# A minibinder against a Bacteroidia NYN domain-containing protein

The site on this Bacteroidia NYN domain-containing protein posed a mixed chemical problem. A strand edge offered backbone hydrogen bonds, hydrophobic side chains lay along that strand and a neighbouring helix, and charged loops bordered both. A binder had to cover the nonpolar surface while accommodating the polar groups around it. All structures and effects on binding described here came from computational prediction, not from experiment.

Target sequence: MSFIQNIKQKLADRIINKKLSKNPRKKEFHNLQSAKSIGILFDTLDDKNYPRVKKFSDDLGKKGYNVQAVGWINANELPDFGVAQKIIFYTNKDVKWSGEPISEELNNFMNQRFDLLFILSDSDHISFRYLAELAAAACKVGAASDQSGRLDLMINQGNNKSIDNLITESLNYLSLIKKD

Starting binder sequence: MKEKYVKIPPEIAEEVFKELEKQIKEYGIKVSKDESLLVIDGKLYKFYKEDGYLVLAFLEELN

Backbone model:
Amino acid sequence: MSFIQNIKQKLADRIINKKLSKNPRKKEFHNLQSAKSIGILFDTLDDKNYPRVKKFSDDLGKKGYNVQAVGWINANELPDFGVAQKIIFYTNKDVKWSGEPISEELNNFMNQRFDLLFILSDSDHISFRYLAELAAAACKVGAASDQSGRLDLMINQGNNKSIDNLITESLNYLSLIKKD
Amino acid sequence: MKEKYVKIPPEIAEEVFKELEKQIKEYGIKVSKDESLLVIDGKLYKFYKEDGYLVLAFLEELN
């Protein structure tokens, strides 16, 4: 990381922390029974994660949840996926230098208070971190390896570190913990 | 990290604890003041608190 990129990162961290301090999100536990709106945020890792997250999002939609998914592409151009999807993809060009989203769609995702937000990746890149940290969701779920402090349910997957297993384990615990 | 668990930070832990406490009373056994065992859907879990965090850890699958 260049000297200038280090300075940008530190300044962006200060912006994020100031926004978090000024407008802390309203946390509330939800499980799969109590949730109605579900957000999904993930790093596409080229195209490795897209099919798995698409299946996850589609399965939730079939169960009646209002699902919105946002995929980050660590690039300056969108790849050709061949088919328009309900998943919103964004690149490093779709955010400001600080990671702040430029588009209305990304800002709407960030500002919506989803009952559950699955943060299925833990990239340190500011383009991903800004949304992950500042999303207004009630209950954020992700891997315990994510030590940022942003998660409300931190899932340790055991030996299987795959995104499929993270999804499976997350859904398991969200089914186990009741909310009556 | 070989263990499977969910860990819940203090800010939301009180809400979750109230719900888990009901499940422990109905389907669990207290082992100590800070530790309980639960059987849910044929799986054995250990519930405990650590520095204000709640931990629900998978132990083993039952028949």

In the starting model, the first strand of the 63-residue binder paired with target M154 and N156, while its helix lay against target F29 and L176 through K179. Each trial made substitutions in the template, meaning the leading design at that point.

## Trial 1: K2E/E19W

K2E/E19W outperformed the starting design in silico by a large margin and became the template. In the binder's N-terminal loop, K2 had only grazed the target, whereas E2 formed a salt bridge with target K161 and hydrogen bonds with N156 and N159. On the binder helix, E19 had rested against target K178 and K179; the larger W19 covered L176, I177 and K178. Both charge pairing and nonpolar burial plausibly helped, though their shares could not be separated.

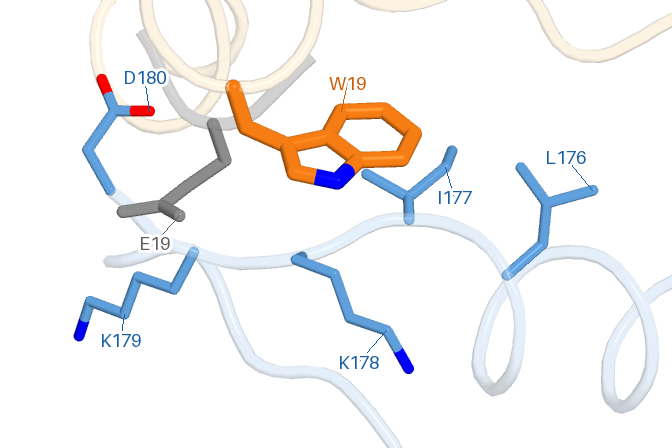
E19W beside target L176 through D180, with the old side chain gray, the new one orange and target residues blue. The close-ups each come from a single predicted structure, whose polar contacts are dashed; some don't hold up in repeat predictions, and the text doesn't count them.

## Trial 2: V6L/P9A

The V6L/P9A variant outperformed the template in silico and replaced it. On the binder's first strand, L6 kept valine's contacts with target L153, I155 and Y173 and also reached I177. In the following loop, A9 gained a backbone hydrogen bond with target D152. Proline lacks an amide hydrogen, so removing it may have extended the strand pairing.

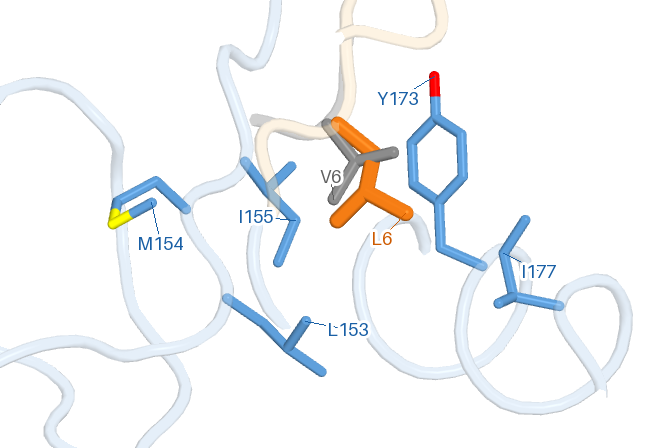
V6L among target L153, M154, I155, Y173 and I177.

## Trial 3: E2H/E11Q

E2H/E11Q underperformed in silico and was dropped. Binder H2 touched target N159 but lost glutamate's hydrogen bonds and its salt bridge to K161. Binder Q11 stayed against target K27 without the former salt bridge. Each loop substitution removed an acid facing a target lysine, a likely reason for the decline.

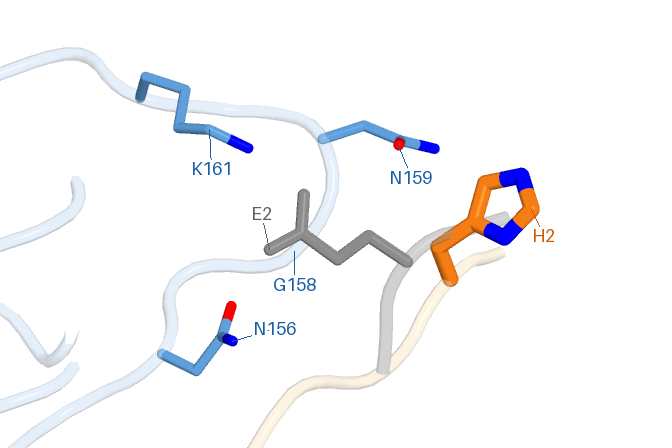
E2H near target N156, G158, N159 and K161.

## Trial 4: V16M/L56W

With V16M/L56W, the design underperformed heavily in silico, and the template stayed. M16, on the binder helix, met target F29 and I177 just as valine had. W56, on the binder's fifth strand, pressed against target Y173 and I177, which leucine had only brushed, while binder L6 lost I177. Crowding was possible, but the contacts did not account for so large a drop.

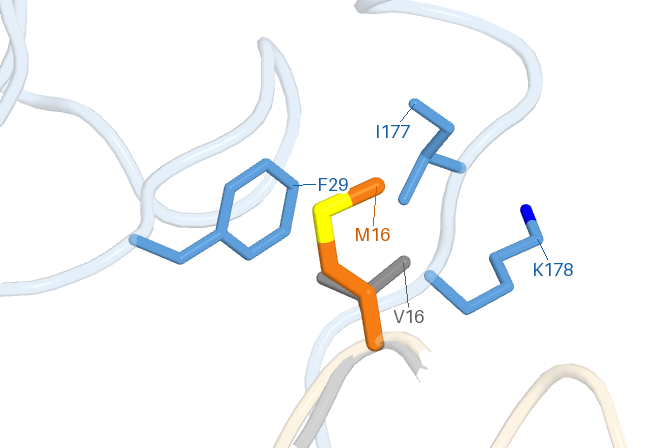
V16M beside target F29, I177 and K178.

## Trial 5: W19Y/I40Y/E60K

W19Y/I40Y/E60K outperformed the template in silico and was carried forward. Binder Y19 lay against target F29 and K179, giving up tryptophan's contacts with I177 and K178. Binder L20 now reached target I177, and binder Q23 hydrogen-bonded to the backbone of L176 and K178, suggesting that the smaller ring let the helix settle. On the third binder strand, Y40 added target S175 to isoleucine's L176 contact. Position 60 had no persistent contact before or after. No single substitution could be credited.

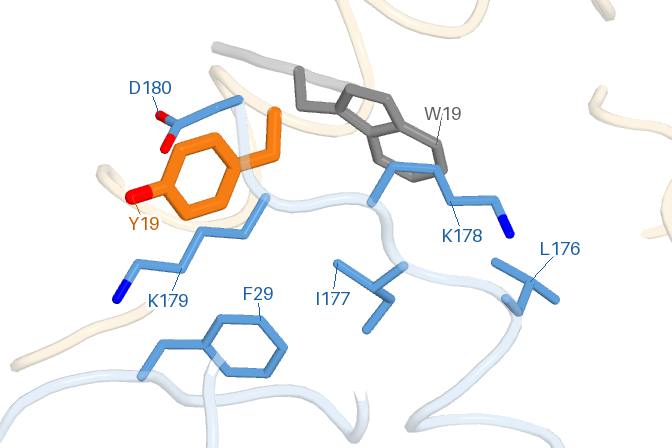
W19Y near target F29 and L176 through D180.

## Trial 6: I8V/E15H/Q23E

The combination I8V/E15H/Q23E underperformed in silico and was discarded. V8, on the first binder strand, kept isoleucine's contact with target L153. On the helix, H15 leaned on target E28 and F29, which glutamate had only skimmed. Binder E23 lost glutamine's hydrogen bonds to the target backbone. A carboxylate cannot donate to backbone carbonyls, which may have contributed.

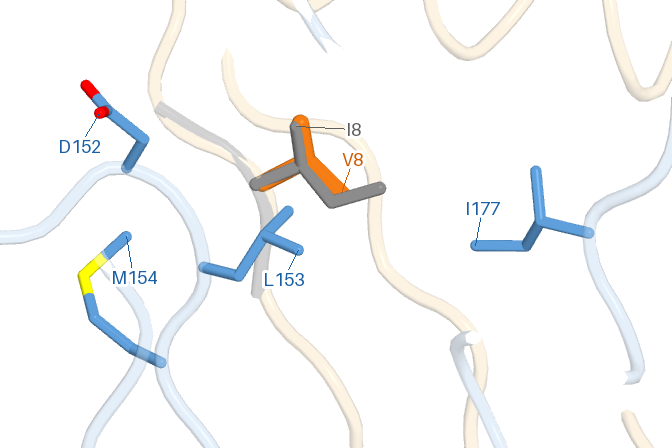
I8V near target D152, L153, M154 and I177.

## Trial 7: Y5F/E15Y

Y5F/E15Y also underperformed in silico, leaving the template in place. Binder F5 preserved the backbone pairing with target N156 but, lacking a hydroxyl, lost tyrosine's additional hydrogen bond to it. Binder Y15 found no lasting partner. The missing hydrogen bond was a plausible cost, although it was not tested alone.

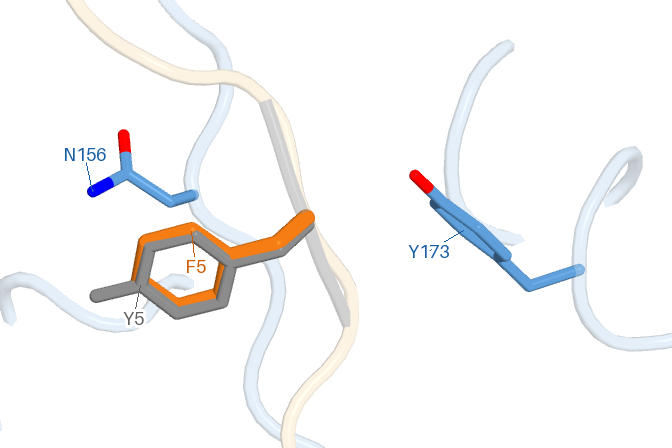
Y5F beside target N156 and Y173.

## Trial 8: I8V/A9V

In silico, I8V/A9V roughly matched the template and was not adopted. Binder V8 still met target L153, and binder V9 kept the backbone bond to D152 while adding contact with M154. The strand pairing appeared to tolerate these modest size changes, which made I8V a less likely cause of the decline in trial 6.

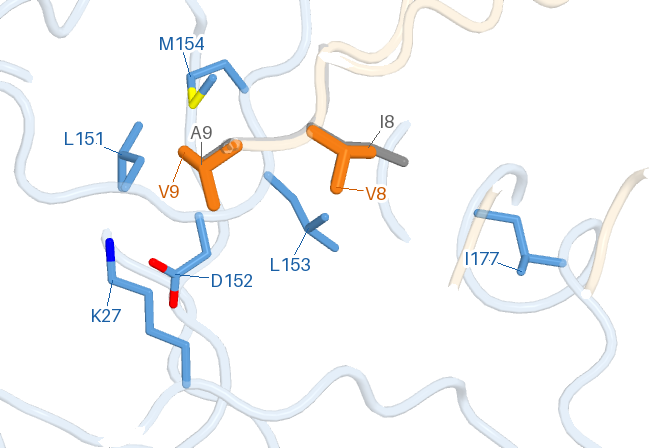
A9V and I8V near target K27, L151 through M154, and I177.

## Trial 9: L6F/E11D

L6F/E11D underperformed the template in silico and was set aside. Binder D11 retained the salt bridge with target K27. Binder F6 added target I155 and I177 to the L153 and Y173 contacts that leucine made in this template. However, binder L56 lost target Y173 and L176, and binder I12 lost F29. The rigid ring may have gained its contacts at its neighbours' expense.

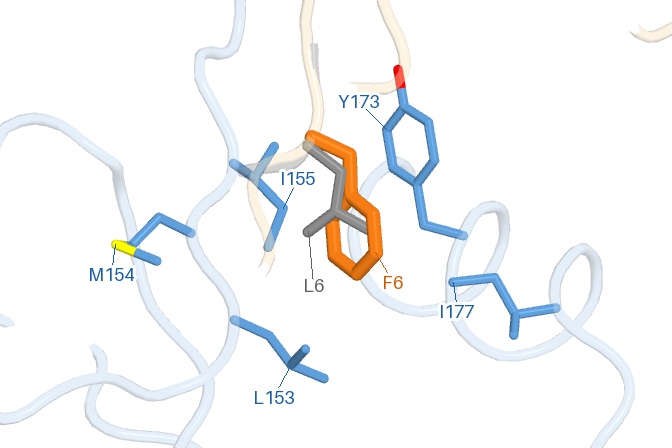
L6F among target L153, M154, I155, Y173 and I177.

## Trial 10: A9V/E15R

A9V/E15R performed about level with the template in silico, and neither substitution was kept. Binder V9 again held the backbone bond to target D152 and reached M154. Binder R15 lost glutamate's faint contacts with target E28, F29 and K179. That even a charge reversal passed suggested little reliance on position 15.

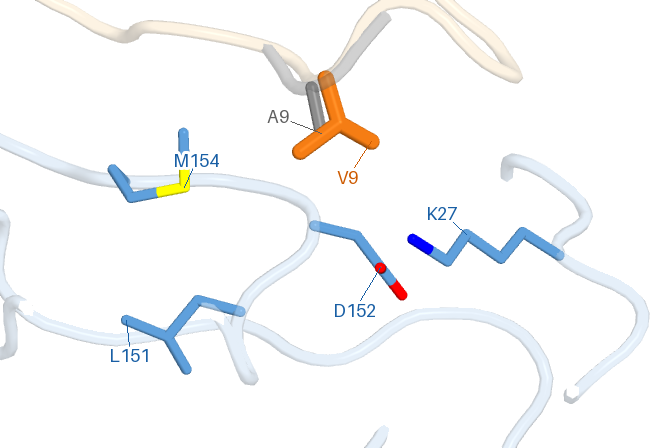
A9V near target K27, L151, D152 and M154.

## Trial 11: E2R/K7D/E11Y

E2R/K7D/E11Y underperformed drastically in silico and was rejected. The variant could not be placed reliably on the target, so its contacts were unknown. The substitutions removed the acids paired with target K161 and K27. They also replaced binder K7, which had lain along target M154, with a short acid that suits strands poorly. Any of these could have contributed.

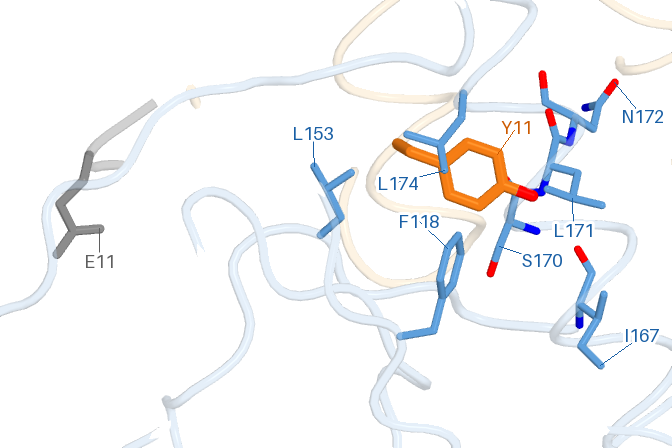
E11Y, with the variant laid onto the earlier design's pose, near target F118, L153, I167, S170, L171, N172 and L174.

## Trial 12: Q23F/Y40I

The template was retained after Q23F/Y40I underperformed in silico. Binder F23 lost glutamine's hydrogen bonds and made no lasting contact in return. Restoring binder I40 preserved contact with target L176 but gave up S175. Binder Y45 also lost its hydrogen bond to target N172, so the hold around the end of the target helix appeared to loosen.

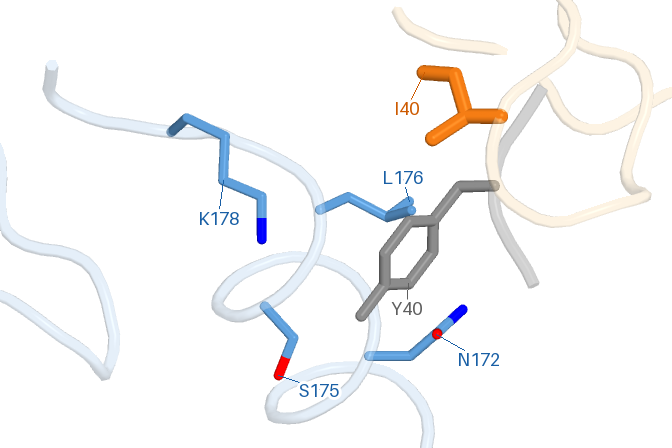
Y40I beside target N172, S175, L176 and K178.

## Trial 13: M1F/I8A

M1F/I8A made no clear difference in silico and was not kept. At the binder's N-terminus, F1 just grazed target N159, where methionine had been unengaged. Binder A8 had only a light touch on target L153, while binder L6 gained I155 and I177. That neighbour may have compensated for the smaller side chain.

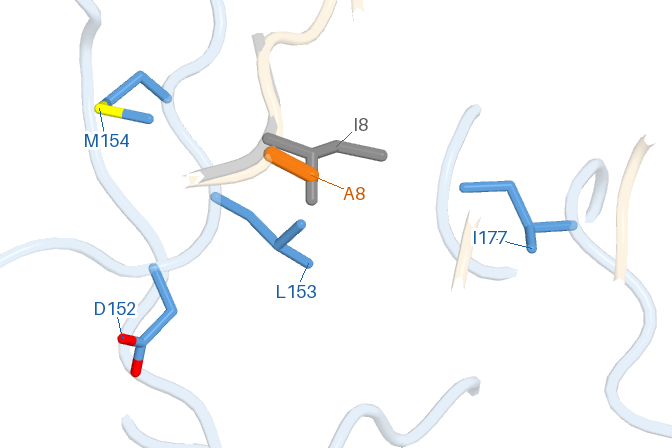
I8A near target D152, L153, M154 and I177.

## Trial 14: I8V/Q23L/L62V

I8V/Q23L/L62V came out comparable to the template in silico, so the template stood. Binder V8 maintained contact with target L153, and position 62 remained off the interface. Binder L23 exchanged glutamine's hydrogen bonds for nonpolar contact with target L176. Those bonds thus seemed replaceable if the side chain stayed engaged, which E23 and F23 had not.

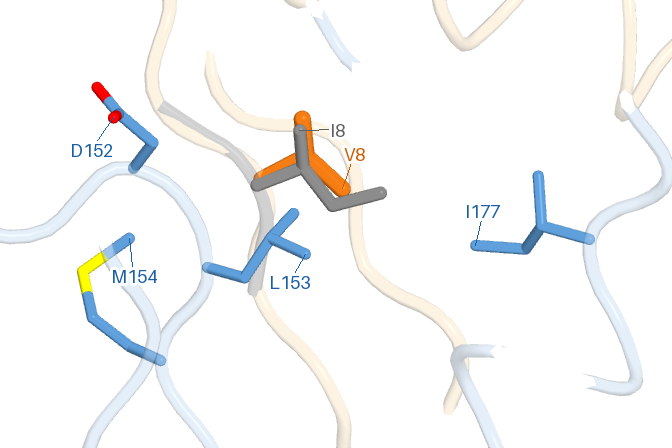
I8V alongside target D152, L153, M154 and I177.

## Trial 15: L6K/A9L/Y45H

L6K/A9L/Y45H underperformed by a wide margin in silico and was abandoned. No dependable binding arrangement emerged. In the template, binder L6 had nestled against target L153 and Y173, a poor environment for lysine's charge. Y45, on the fourth binder strand, had covered target Y173 and L176 and bonded to N172, a span histidine might not reach. Binder L9 added bulk beside target D152. The individual costs remained unresolved.

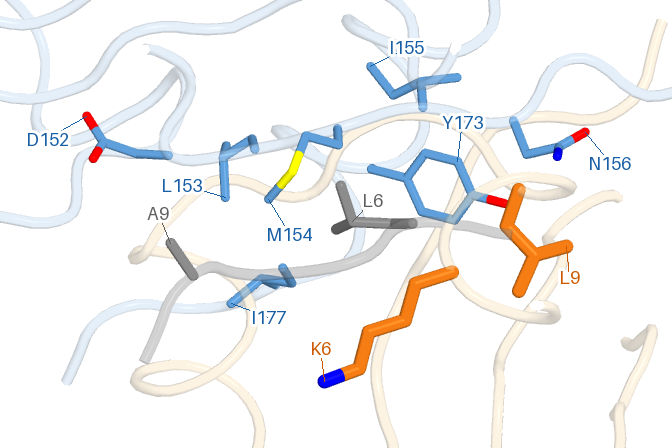
L6K and A9L, with the variant laid onto the earlier design's pose, near target D152 through N156, Y173 and I177.

## Trial 16: E2Q/E15L/K22P

In silico, E2Q/E15L/K22P underperformed and was dropped. Binder Q2 still touched target G158 but lost the salt bridge to K161. Binder L15 and P22 lacked even the marginal contacts of their predecessors. Neutralizing position 2 was one likely cost, and placing proline within the binder helix was another.

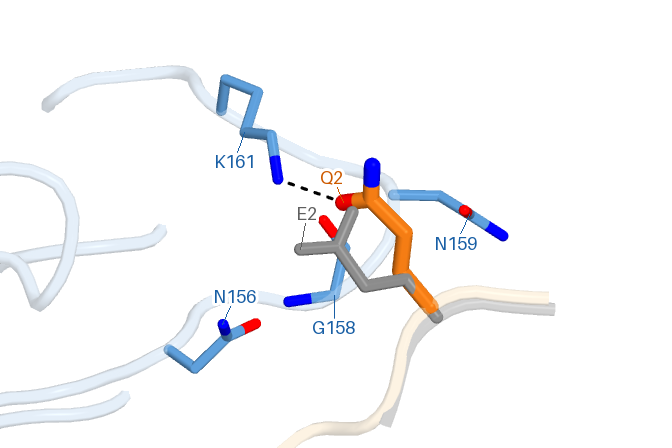
E2Q near target N156, G158, N159 and K161.

## Trial 17: E21L/L62V

E21L/L62V was essentially on a par with the template in silico and was not adopted. Neither binder position, one on the helix and one near the C-terminus, held a target contact before or after, consistent with the neutral outcome.

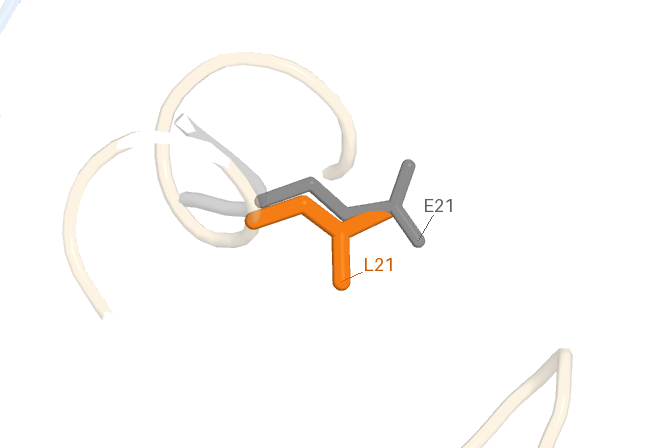
E21L, with no target residue close enough to be drawn.

## What the predictions favored

The best design came from trial 5 and far outperformed the start in silico, with a confidently predicted interface. It carried K2E/V6L/P9A/E19Y/I40Y/E60K.

Final binder sequence: MEEKYLKIAPEIAEEVFKYLEKQIKEYGIKVSKDESLLVYDGKLYKFYKEDGYLVLAFLKELN

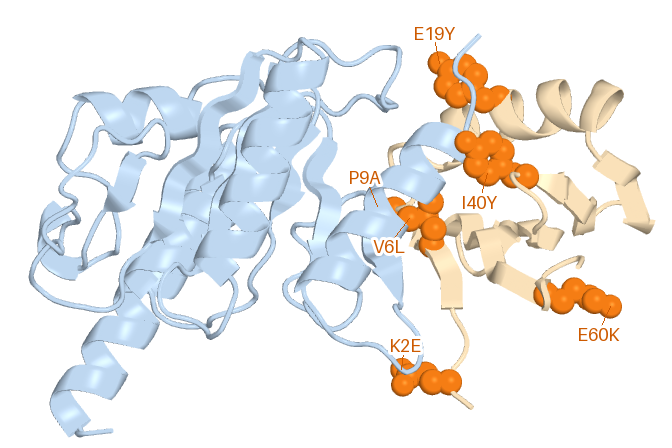
The final complex, with the target pale blue, the binder pale orange and side chains that differ from the start as orange spheres.

Because substitutions came in groups, the preferences at single positions were inferences. The predictions favored backbone pairing from binder positions 5, 7 and 9 to target N156, M154 and D152, with tyrosine at 5 and alanine or valine at 9. Acids at binder positions 2 and 11 complemented target K161 and K27, while binder K4 paired with target E169.

The hydrophobic target patch of F29, L153, Y173, L176 and I177 was best served by medium aliphatic side chains at binder positions 6, 16, 20 and 56, bordered by tyrosines at 19, 40 and 45. Binder position 23 accepted glutamine or leucine, and positions 1, 8, 21 and 62 tolerated the changes tried.

The predictions argued against removing the lysine-facing acids, putting charge at binder position 6, enlarging positions 6, 16 or 56 further, and placing proline in the helix or at position 9.